# Fitting an antibody to a mixed acidic and hydrophobic site

Carboxylates need polar partners when they leave water, while hydrophobic side chains need close nonpolar cover. This site, on an Immunity protein 35 domain-containing protein from Pedobacter, asks an antibody Fv to supply both. All structures and outcomes here are model predictions, untested by experiment.

Target: MRQLDLVTEELEAYLNEKYKYVDDSLVVLSDDTIDRGQYWLFFYINRKYLETNDLSDIIVGNAPIIINKLTGEKHTTGTVYSIEYYMNEYEKKLMR

Starting antibody: VH: EVQLQESGPSLVKPSQTLSLTCSVTGDSITSGSWSWIRKFPGNKLEYMGYIESKGKTGYHPSLKSRISITRDTSKNQHYLQLSSVTTEDTATYYCANRALSYWGEGTLVTVSA VL: DIVLTQSPATLSVTPGDSVSLSCRASQSIFMSLHWYQQKSHESPRLLIKYVSILHSGIPSRFSGSGSGTDFTLSINSVETEDFGMYFCQQRLLRPYTFGGGTKLEIK

Here is the predicted structure of the unmutated complex.
Amino acid sequence: MRQLDLVTEELEAYLNEKYKYVDDSLVVLSDDTIDRGQYWLFFYINRKYLETNDLSDIIVGNAPIIINKLTGEKHTTGTVYSIEYYMNEYEKKLMR
Amino acid sequence: EVQLQESGPSLVKPSQTLSLTCSVTGDSITSGSWSWIRKFPGNKLEYMGYIESKGKTGYHPSLKSRISITRDTSKNQHYLQLSSVTTEDTATYYCANRALSYWGEGTLVTVSA
Amino acid sequence: DIVLTQSPATLSVTPGDSVSLSCRASQSIFMSLHWYQQKSHESPRLLIKYVSILHSGIPSRFSGSGSGTDFTLSINSVETEDFGMYFCQQRLLRPYTFGGGTKLEIK
């Protein structure tokens, strides 16, 4: 099993620990994961939306999650700026 | 590197079933999701459907009565079947991963009497 | 279905020009917009995912912007290898849909 697969499963479990909605869960969109060398960027959404294909079922505030490959530390991005903005800011921290 | 290659007939008669194979090398088809896309004359692209890593499928609503996407994990291949074809199904057919970051070379299929 | 309208249909330019290609969605697709290039006799290739994230190996002269319904692909200083078709795609709602394409051609 690849390291990415294990990290993906662990992230999905982590997200669902705090998600307290009946008959719904969060799903990492593993096919959309971006590998930036030193970190991965993960996207996620709620399962109900994926099943119904109905925008009324979509969650909000599901900012992509960065995971550092070396440390395993999670960093939640945001929804205010572009995804590229958050990636660039994170990469500046790595260069410190 | 992941590589995809379509294979199958280039000519199919109306009312027959179009059957195409996508052979994948460089990764296991159980590690990702795979899709079929076609390009009609006139440069119109259509996303036909997908098969997920765990085997669940999703199809374009206009095709769902005629389409089947399946796989054989031992051969590392996935398949497109499109039944009851007409001349309107003439297109170049591509297989790809779901994120569309890897595409096959494409295969032209002509539906003609 | 979500309709993606690309404009212009054809854009004729000289190498070295900077250009912008438009993609407009019939309803908000948030950031779920991707760009592909297809040169003559080749398969499409992914350029940009999620509006602005360059795919691995894509030159930095390509960039993307926008959100909601209005999106732009920009090419700073077009090179001869850039001529071909460009398609936008949404993957927010099934059926997933492509735009009609913009042909970038040499003037």

Numbering runs sequentially along each chain. Each step modifies the parent sequence, the best design so far.

## The light-chain contacts

Step 1 combines heavy-chain Ser31Asn and Gly32Pro with light-chain Leu92Ile. The serine and glycine graze target Arg2 and Asp31, respectively; the leucine rests on target Leu55, its backbone hydrogen-bonding to Tyr49. Modelling suggests essentially unchanged binding, so the parent sequence stays. Neither new heavy-chain residue makes steady contact, while the isoleucine keeps the bond and shifts onto Tyr49, perhaps an even trade.

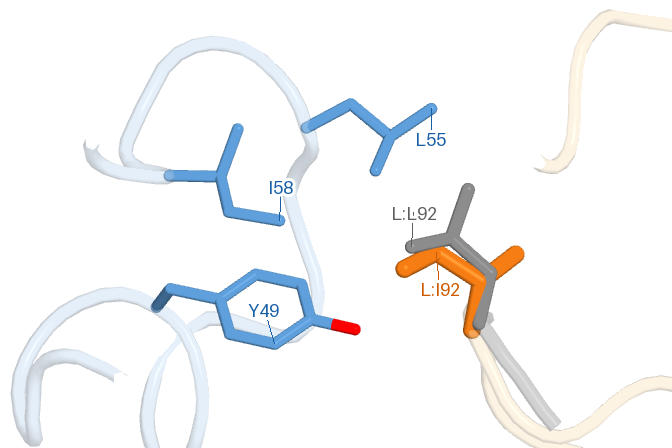
Light-chain Leu92Ile, old side chain gray and new orange, with target Tyr49, Leu55 and Ile58 in blue. The close-ups each come from a single predicted structure, whose polar contacts are dashed; the description keeps to bonds found in a majority of the models.

Step 2 makes light-chain Tyr50Ile, Ser52Asn and Leu92Val. The tyrosine hydrogen-bonds to target Asp32 and covers Phe43 and Ile83; the serine skims target Ser82 and Glu84, and the leucine meets Tyr49 and Leu55. The predicted effect on binding is strongly negative. No reliable complex emerges, though losing the tyrosine's combined polar and aromatic contacts is a plausible cause.

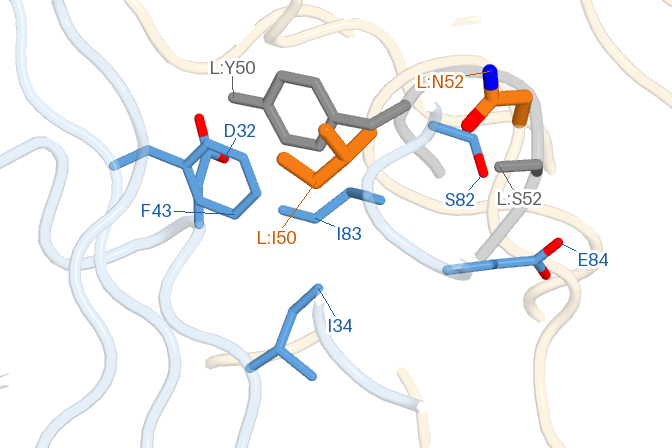
Light-chain Tyr50Ile and Ser52Asn with target Asp32, Phe43, Ile83 and Glu84.

## The rim of the site

Step 3 introduces heavy-chain Ser53Arg and light-chain Met31Phe where neither original makes steady contact. The prediction is enhanced binding, and both carry forward. The phenylalanine lies against target Ser82, and the arginine brushes target Glu9, Glu12 and Ser30. Heavy-chain Glu52, Lys54 and Lys56 gain salt bridges to target Arg47, Glu12 and Glu51, respectively. Either packing or charge pairing could be responsible.

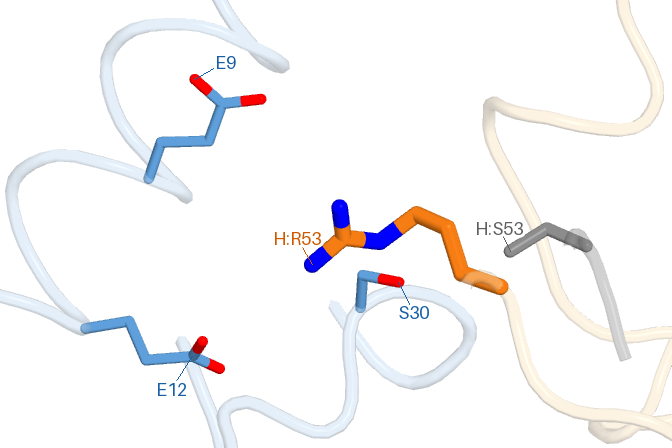
Heavy-chain Ser53Arg with target Glu9, Glu12 and Ser30.

Step 4 makes heavy-chain Glu52Asn and Lys56Arg with light-chain Arg91Lys, replacing salt-bridge partners of target Arg47, Glu51 and Asp32. Computed binding trails that of the parent sequence. Only the light-chain bridge survives, and other heavy-chain contacts disappear too; these uncompensated losses probably add up.

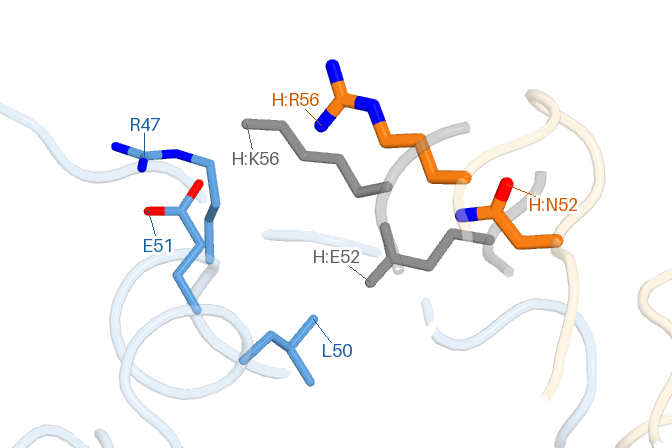
Heavy-chain Glu52Asn and Lys56Arg with target Arg47, Leu50 and Glu51.

Step 5 makes light-chain Ile29Val, Ser32Tyr and Arg94Lys. Only the arginine has steady contacts, hydrogen-bonding with target Leu50 and Asn53. Predicted affinity rises, making this the parent sequence. The lysine keeps those bonds, the valine stays clear, and the tyrosine grazes target Ile45 and Asn62. Light-chain Phe31 moves onto target Phe43 and Ile83, which may bury more hydrophobic surface.

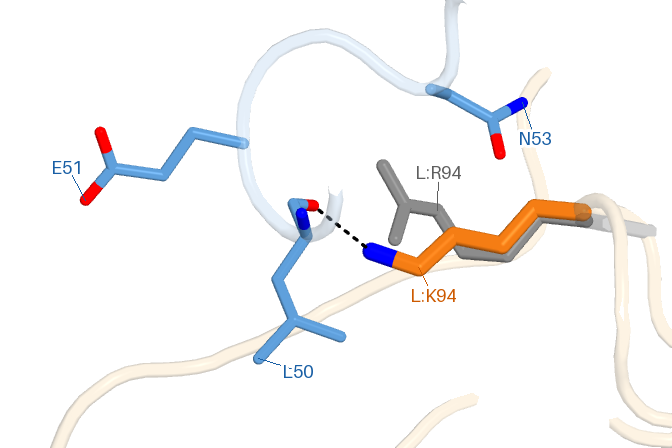
Light-chain Arg94Lys with target Leu50, Glu51 and Asn53.

## The aspartate pair and its surroundings

Step 6 tries light-chain Tyr50His and Ser52Lys. The tyrosine spans target Asp32, Phe43 and Ile83, while the serine just reaches Glu84. The modelled effect on binding is a large reduction. No dependable structure results; the smaller, more polar histidine may cover this patch poorly.

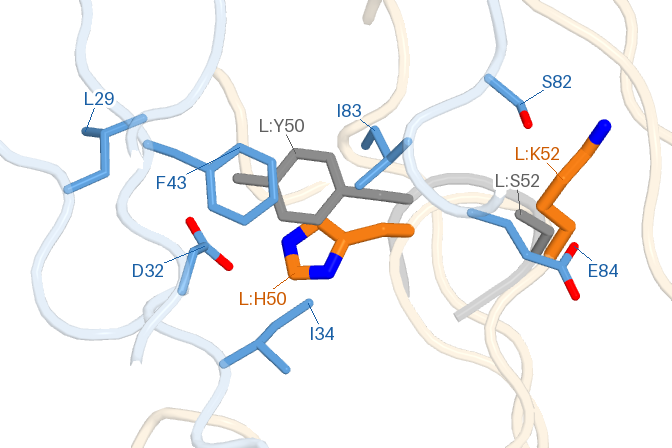
Light-chain Tyr50His and Ser52Lys with target Asp32, Phe43, Ile83 and Glu84.

Step 7 joins heavy-chain Gly32Arg and Arg98Phe, both beside target Asp31, with light-chain Leu92Ile, at target Tyr49 and Leu55. Affinity is expected to sink below that of the parent sequence. The phenylalanine contacts target Asp31 and Asp32, and the isoleucine reaches Ile58. However, the new arginine approaches target Arg2, and heavy-chain Ser33 loses its hydrogen bonds to Asp31. Repulsion and lost bonding probably outweigh the gains.

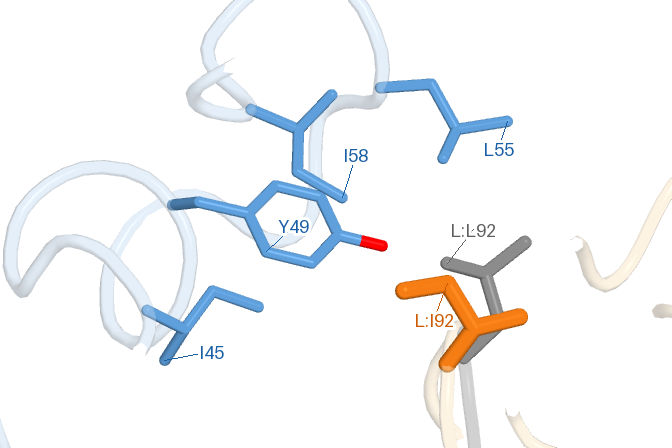
Light-chain Leu92Ile with target Tyr49, Leu55 and Ile58.

Step 8 pairs heavy-chain Tyr50Phe with light-chain Tyr96Asp; both tyrosines lightly touch target Leu50. Modelling suggests much poorer binding. Neither replacement holds a contact, and heavy-chain Ser33, Glu52 and Lys56 lose polar interactions. The tyrosines may help support the binding loops.

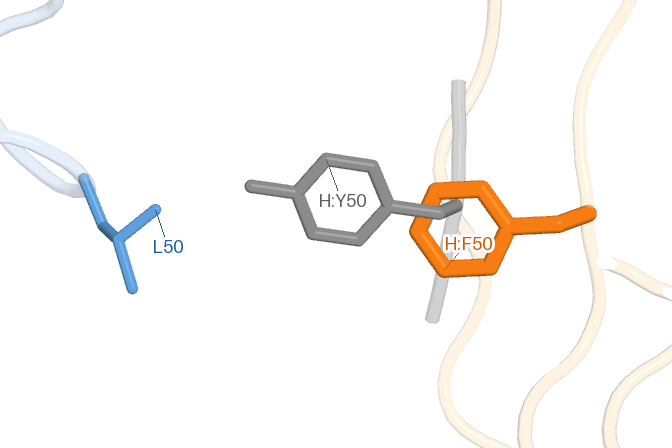
Heavy-chain Tyr50Phe with target Leu50.

Step 9 makes light-chain Tyr50Trp and Leu93Phe. The tyrosine engages target Asp32, Phe43 and Ile83, the leucine target Asn53 and Leu55. The predicted effect on binding is sharply negative. Tryptophan keeps the packing but loses the Asp32 hydrogen bond, while phenylalanine loses Asn53. This suggests that aromatic bulk cannot replace the hydroxyl, although either change could contribute.

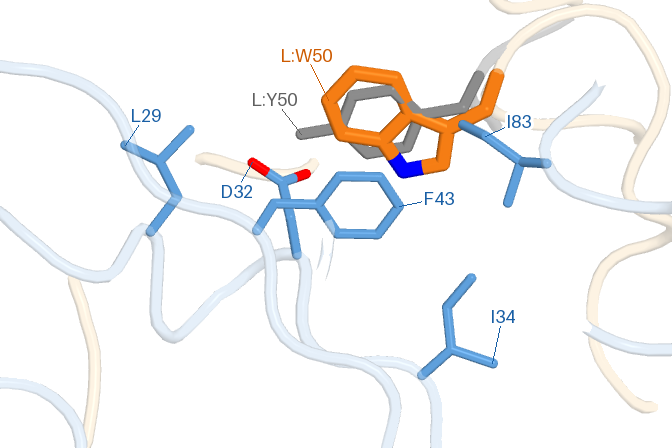
Light-chain Tyr50Trp with target Asp32, Phe43 and Ile83.

Step 10 makes heavy-chain Lys54Arg and light-chain Ser52Lys, at residues grazing target Glu12 and Glu84, respectively. The prediction is greatly reduced binding. Both replacements form salt bridges with those glutamates, but heavy-chain Ser33 loses a hydrogen bond to target Asp31. Peripheral bridges may repay little of their desolvation cost, though the contacts hardly explain so large a drop.

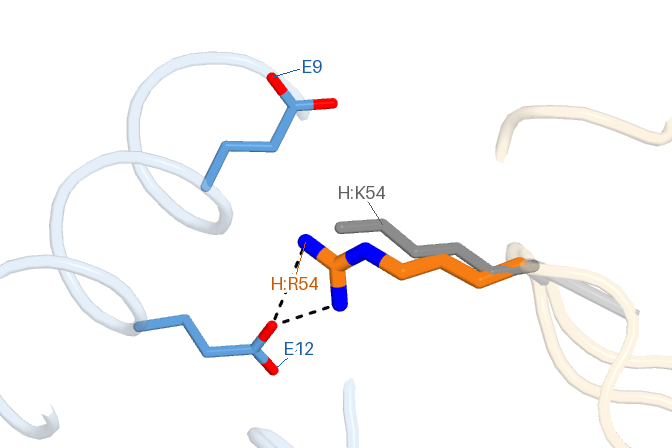
Heavy-chain Lys54Arg with target Glu9 and Glu12.

Step 11 combines heavy-chain Gly32Arg, Glu52Asp and Arg98Phe. The glutamate pairs with target Arg47; the other originals border target Asp31. Computed binding falls far behind that of the parent sequence. Phenylalanine keeps the Asp31 contact, but the shorter aspartate loses the bridge and the new arginine again nears target Arg2, a likely repulsion.

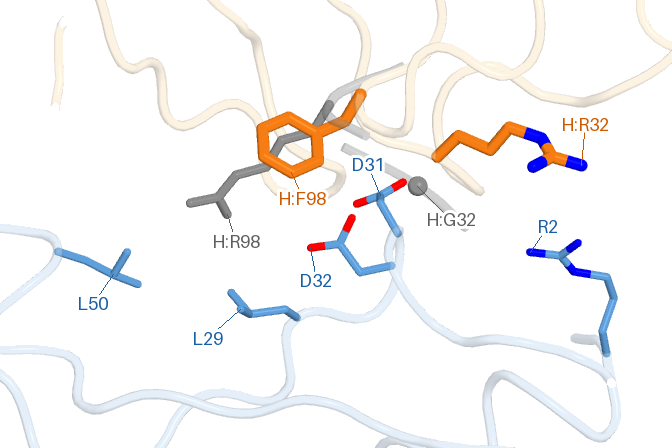
Heavy-chain Gly32Arg and Arg98Phe with target Arg2, Asp31 and Asp32.

## The third light-chain loop and the hydrophobic patches

Step 12 makes heavy-chain Arg98Tyr with light-chain Leu93Val and Lys94Phe. The arginine rests on target Asp31, the leucine on target Asn53 and Leu55, and the lysine bonds with target Leu50 and Asn53. The modelled effect is a steep reduction in binding. Without a trustworthy complex the cause is uncertain, but phenylalanine cannot donate lysine's side-chain hydrogen bond.

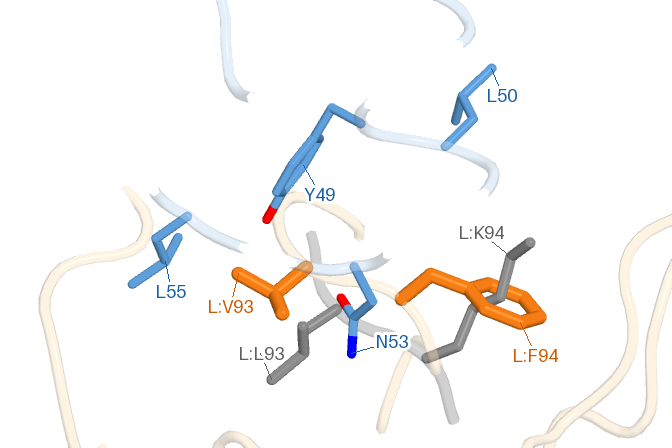
Light-chain Leu93Val and Lys94Phe with target Leu50, Asn53 and Leu55.

Step 13 makes heavy-chain Ser33Arg with light-chain Ile53Lys and Leu93Ile. The serine bonds to target Asp31, the isoleucine nestles among target Ile34, Ile83 and Met87, and the leucine meets target Asn53 and Leu55. Predicted affinity sinks far below that of the parent sequence. The antibody cannot be placed reliably; crowding at Asp31 and charge in a hydrophobic patch are both plausible causes.

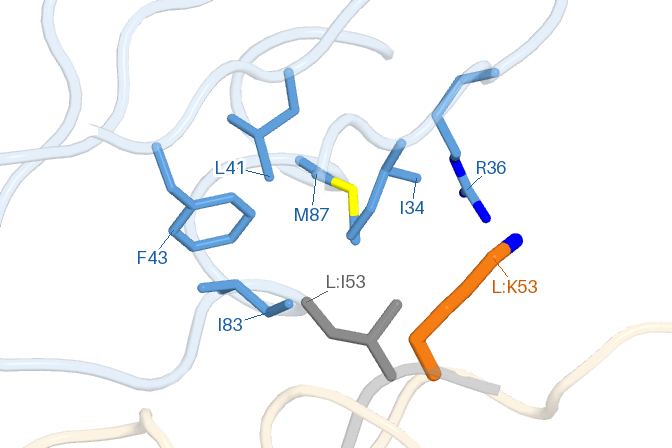
Light-chain Ile53Lys with target Ile34, Ile83 and Met87.

Step 14 combines heavy-chain Glu52Phe and Asn97Arg with light-chain Leu93Gln. The originals respectively pair with target Arg47, graze Asp31, and contact Asn53 and Leu55. Modelling suggests little difference in binding, and the parent sequence stays. Phenylalanine finds target Leu29 and Leu50, glutamine bonds to the Asn53 backbone, and arginine bridges to Asp31 while approaching target Arg2. Gains and costs apparently cancel.

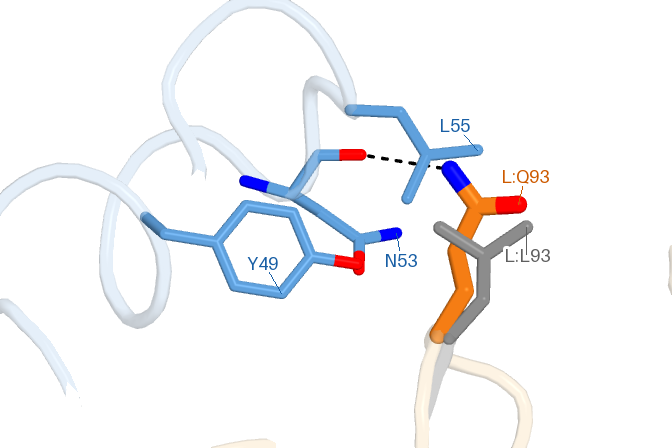
Light-chain Leu93Gln with target Tyr49, Asn53 and Leu55.

Step 15 makes heavy-chain Gly58Tyr and Arg98Phe with light-chain Leu92Ile. The glycine has no steady partner, the arginine touches target Asp31, and the leucine target Tyr49 and Leu55. Computed binding surpasses that of the parent sequence, and all three carry forward. The tyrosine makes no lasting contact, phenylalanine retains Asp31, and isoleucine lies against target Tyr49 and Ile58. Light-chain Phe30 also reaches Ile58, while heavy-chain Arg53 bridges to Asp31 despite nearby target Arg2. These gains may outweigh the loss of outer salt bridges, but no single change can be credited.

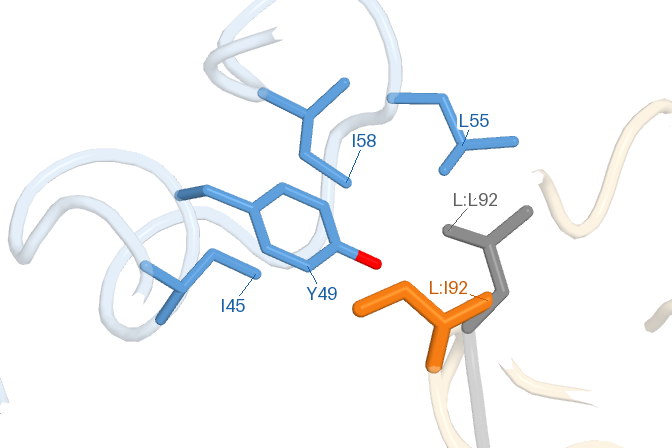
Light-chain Leu92Ile with target Ile45, Tyr49, Leu55 and Ile58.

Step 16 makes light-chain Tyr32Arg and Lys94Arg, whose originals hydrogen-bond to target Asn62 and Asn53, respectively. Predicted affinity stays about level, so neither is kept. Light-chain Arg32 only skims target Leu29 and Asp32, while light-chain Arg94 adds a bond to the target Leu50 backbone, possibly offsetting lost contacts with target Asn62 and Ile58.

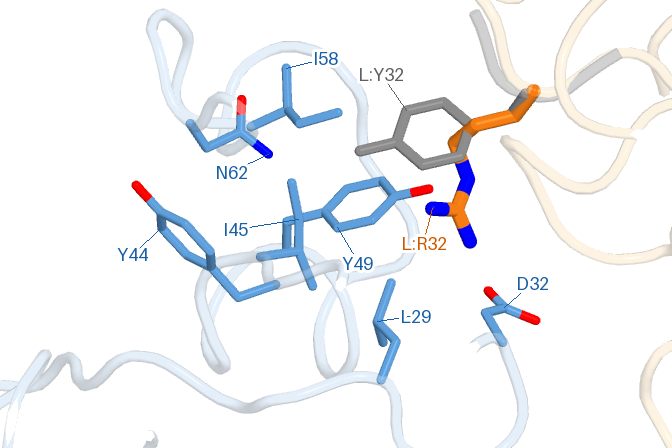
Light-chain Tyr32Arg with target Leu29, Asp32 and Asn62.

## The whole interface

The best design comes from step 15 and is predicted to bind far better than the start. It carries heavy-chain Ser53Arg, Gly58Tyr and Arg98Phe, and light-chain Ile29Val, Met31Phe, Ser32Tyr, Leu92Ile and Arg94Lys.

Final antibody: VH: EVQLQESGPSLVKPSQTLSLTCSVTGDSITSGSWSWIRKFPGNKLEYMGYIERKGKTYYHPSLKSRISITRDTSKNQHYLQLSSVTTEDTATYYCANFALSYWGEGTLVTVSA VL: DIVLTQSPATLSVTPGDSVSLSCRASQSVFFYLHWYQQKSHESPRLLIKYVSILHSGIPSRFSGSGSGTDFTLSINSVETEDFGMYFCQQRILKPYTFGGGTKLEIK

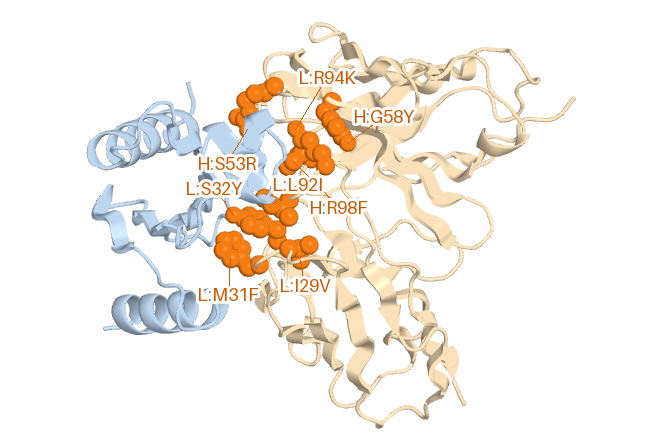
The final complex, target pale blue and antibody pale orange, with changed side chains as orange spheres.

The predictions favor precise polar partners for the target's aspartates: a small hydroxyl at heavy-chain 33 for Asp31, and light-chain Tyr50 with a cation at light-chain 91 for Asp32. Around them, they favor hydrophobic light-chain residues: Ile53 against target Ile34, Ile83 and Met87, Phe31 against target Phe43 and Ile83, and Phe30 and Ile92 against target Ile58. Light-chain 94 appears to accept lysine or arginine.

They disfavor variants that replace light-chain Tyr50, disturb heavy-chain Ser33, put lysine at light-chain 52 or 53, or bring an arginine without an acidic partner near target Arg2, although each lesson rests on combined changes. Extra salt bridges at the rim do not reliably improve predicted binding, so the central hydrogen bonds and hydrophobic cover come first.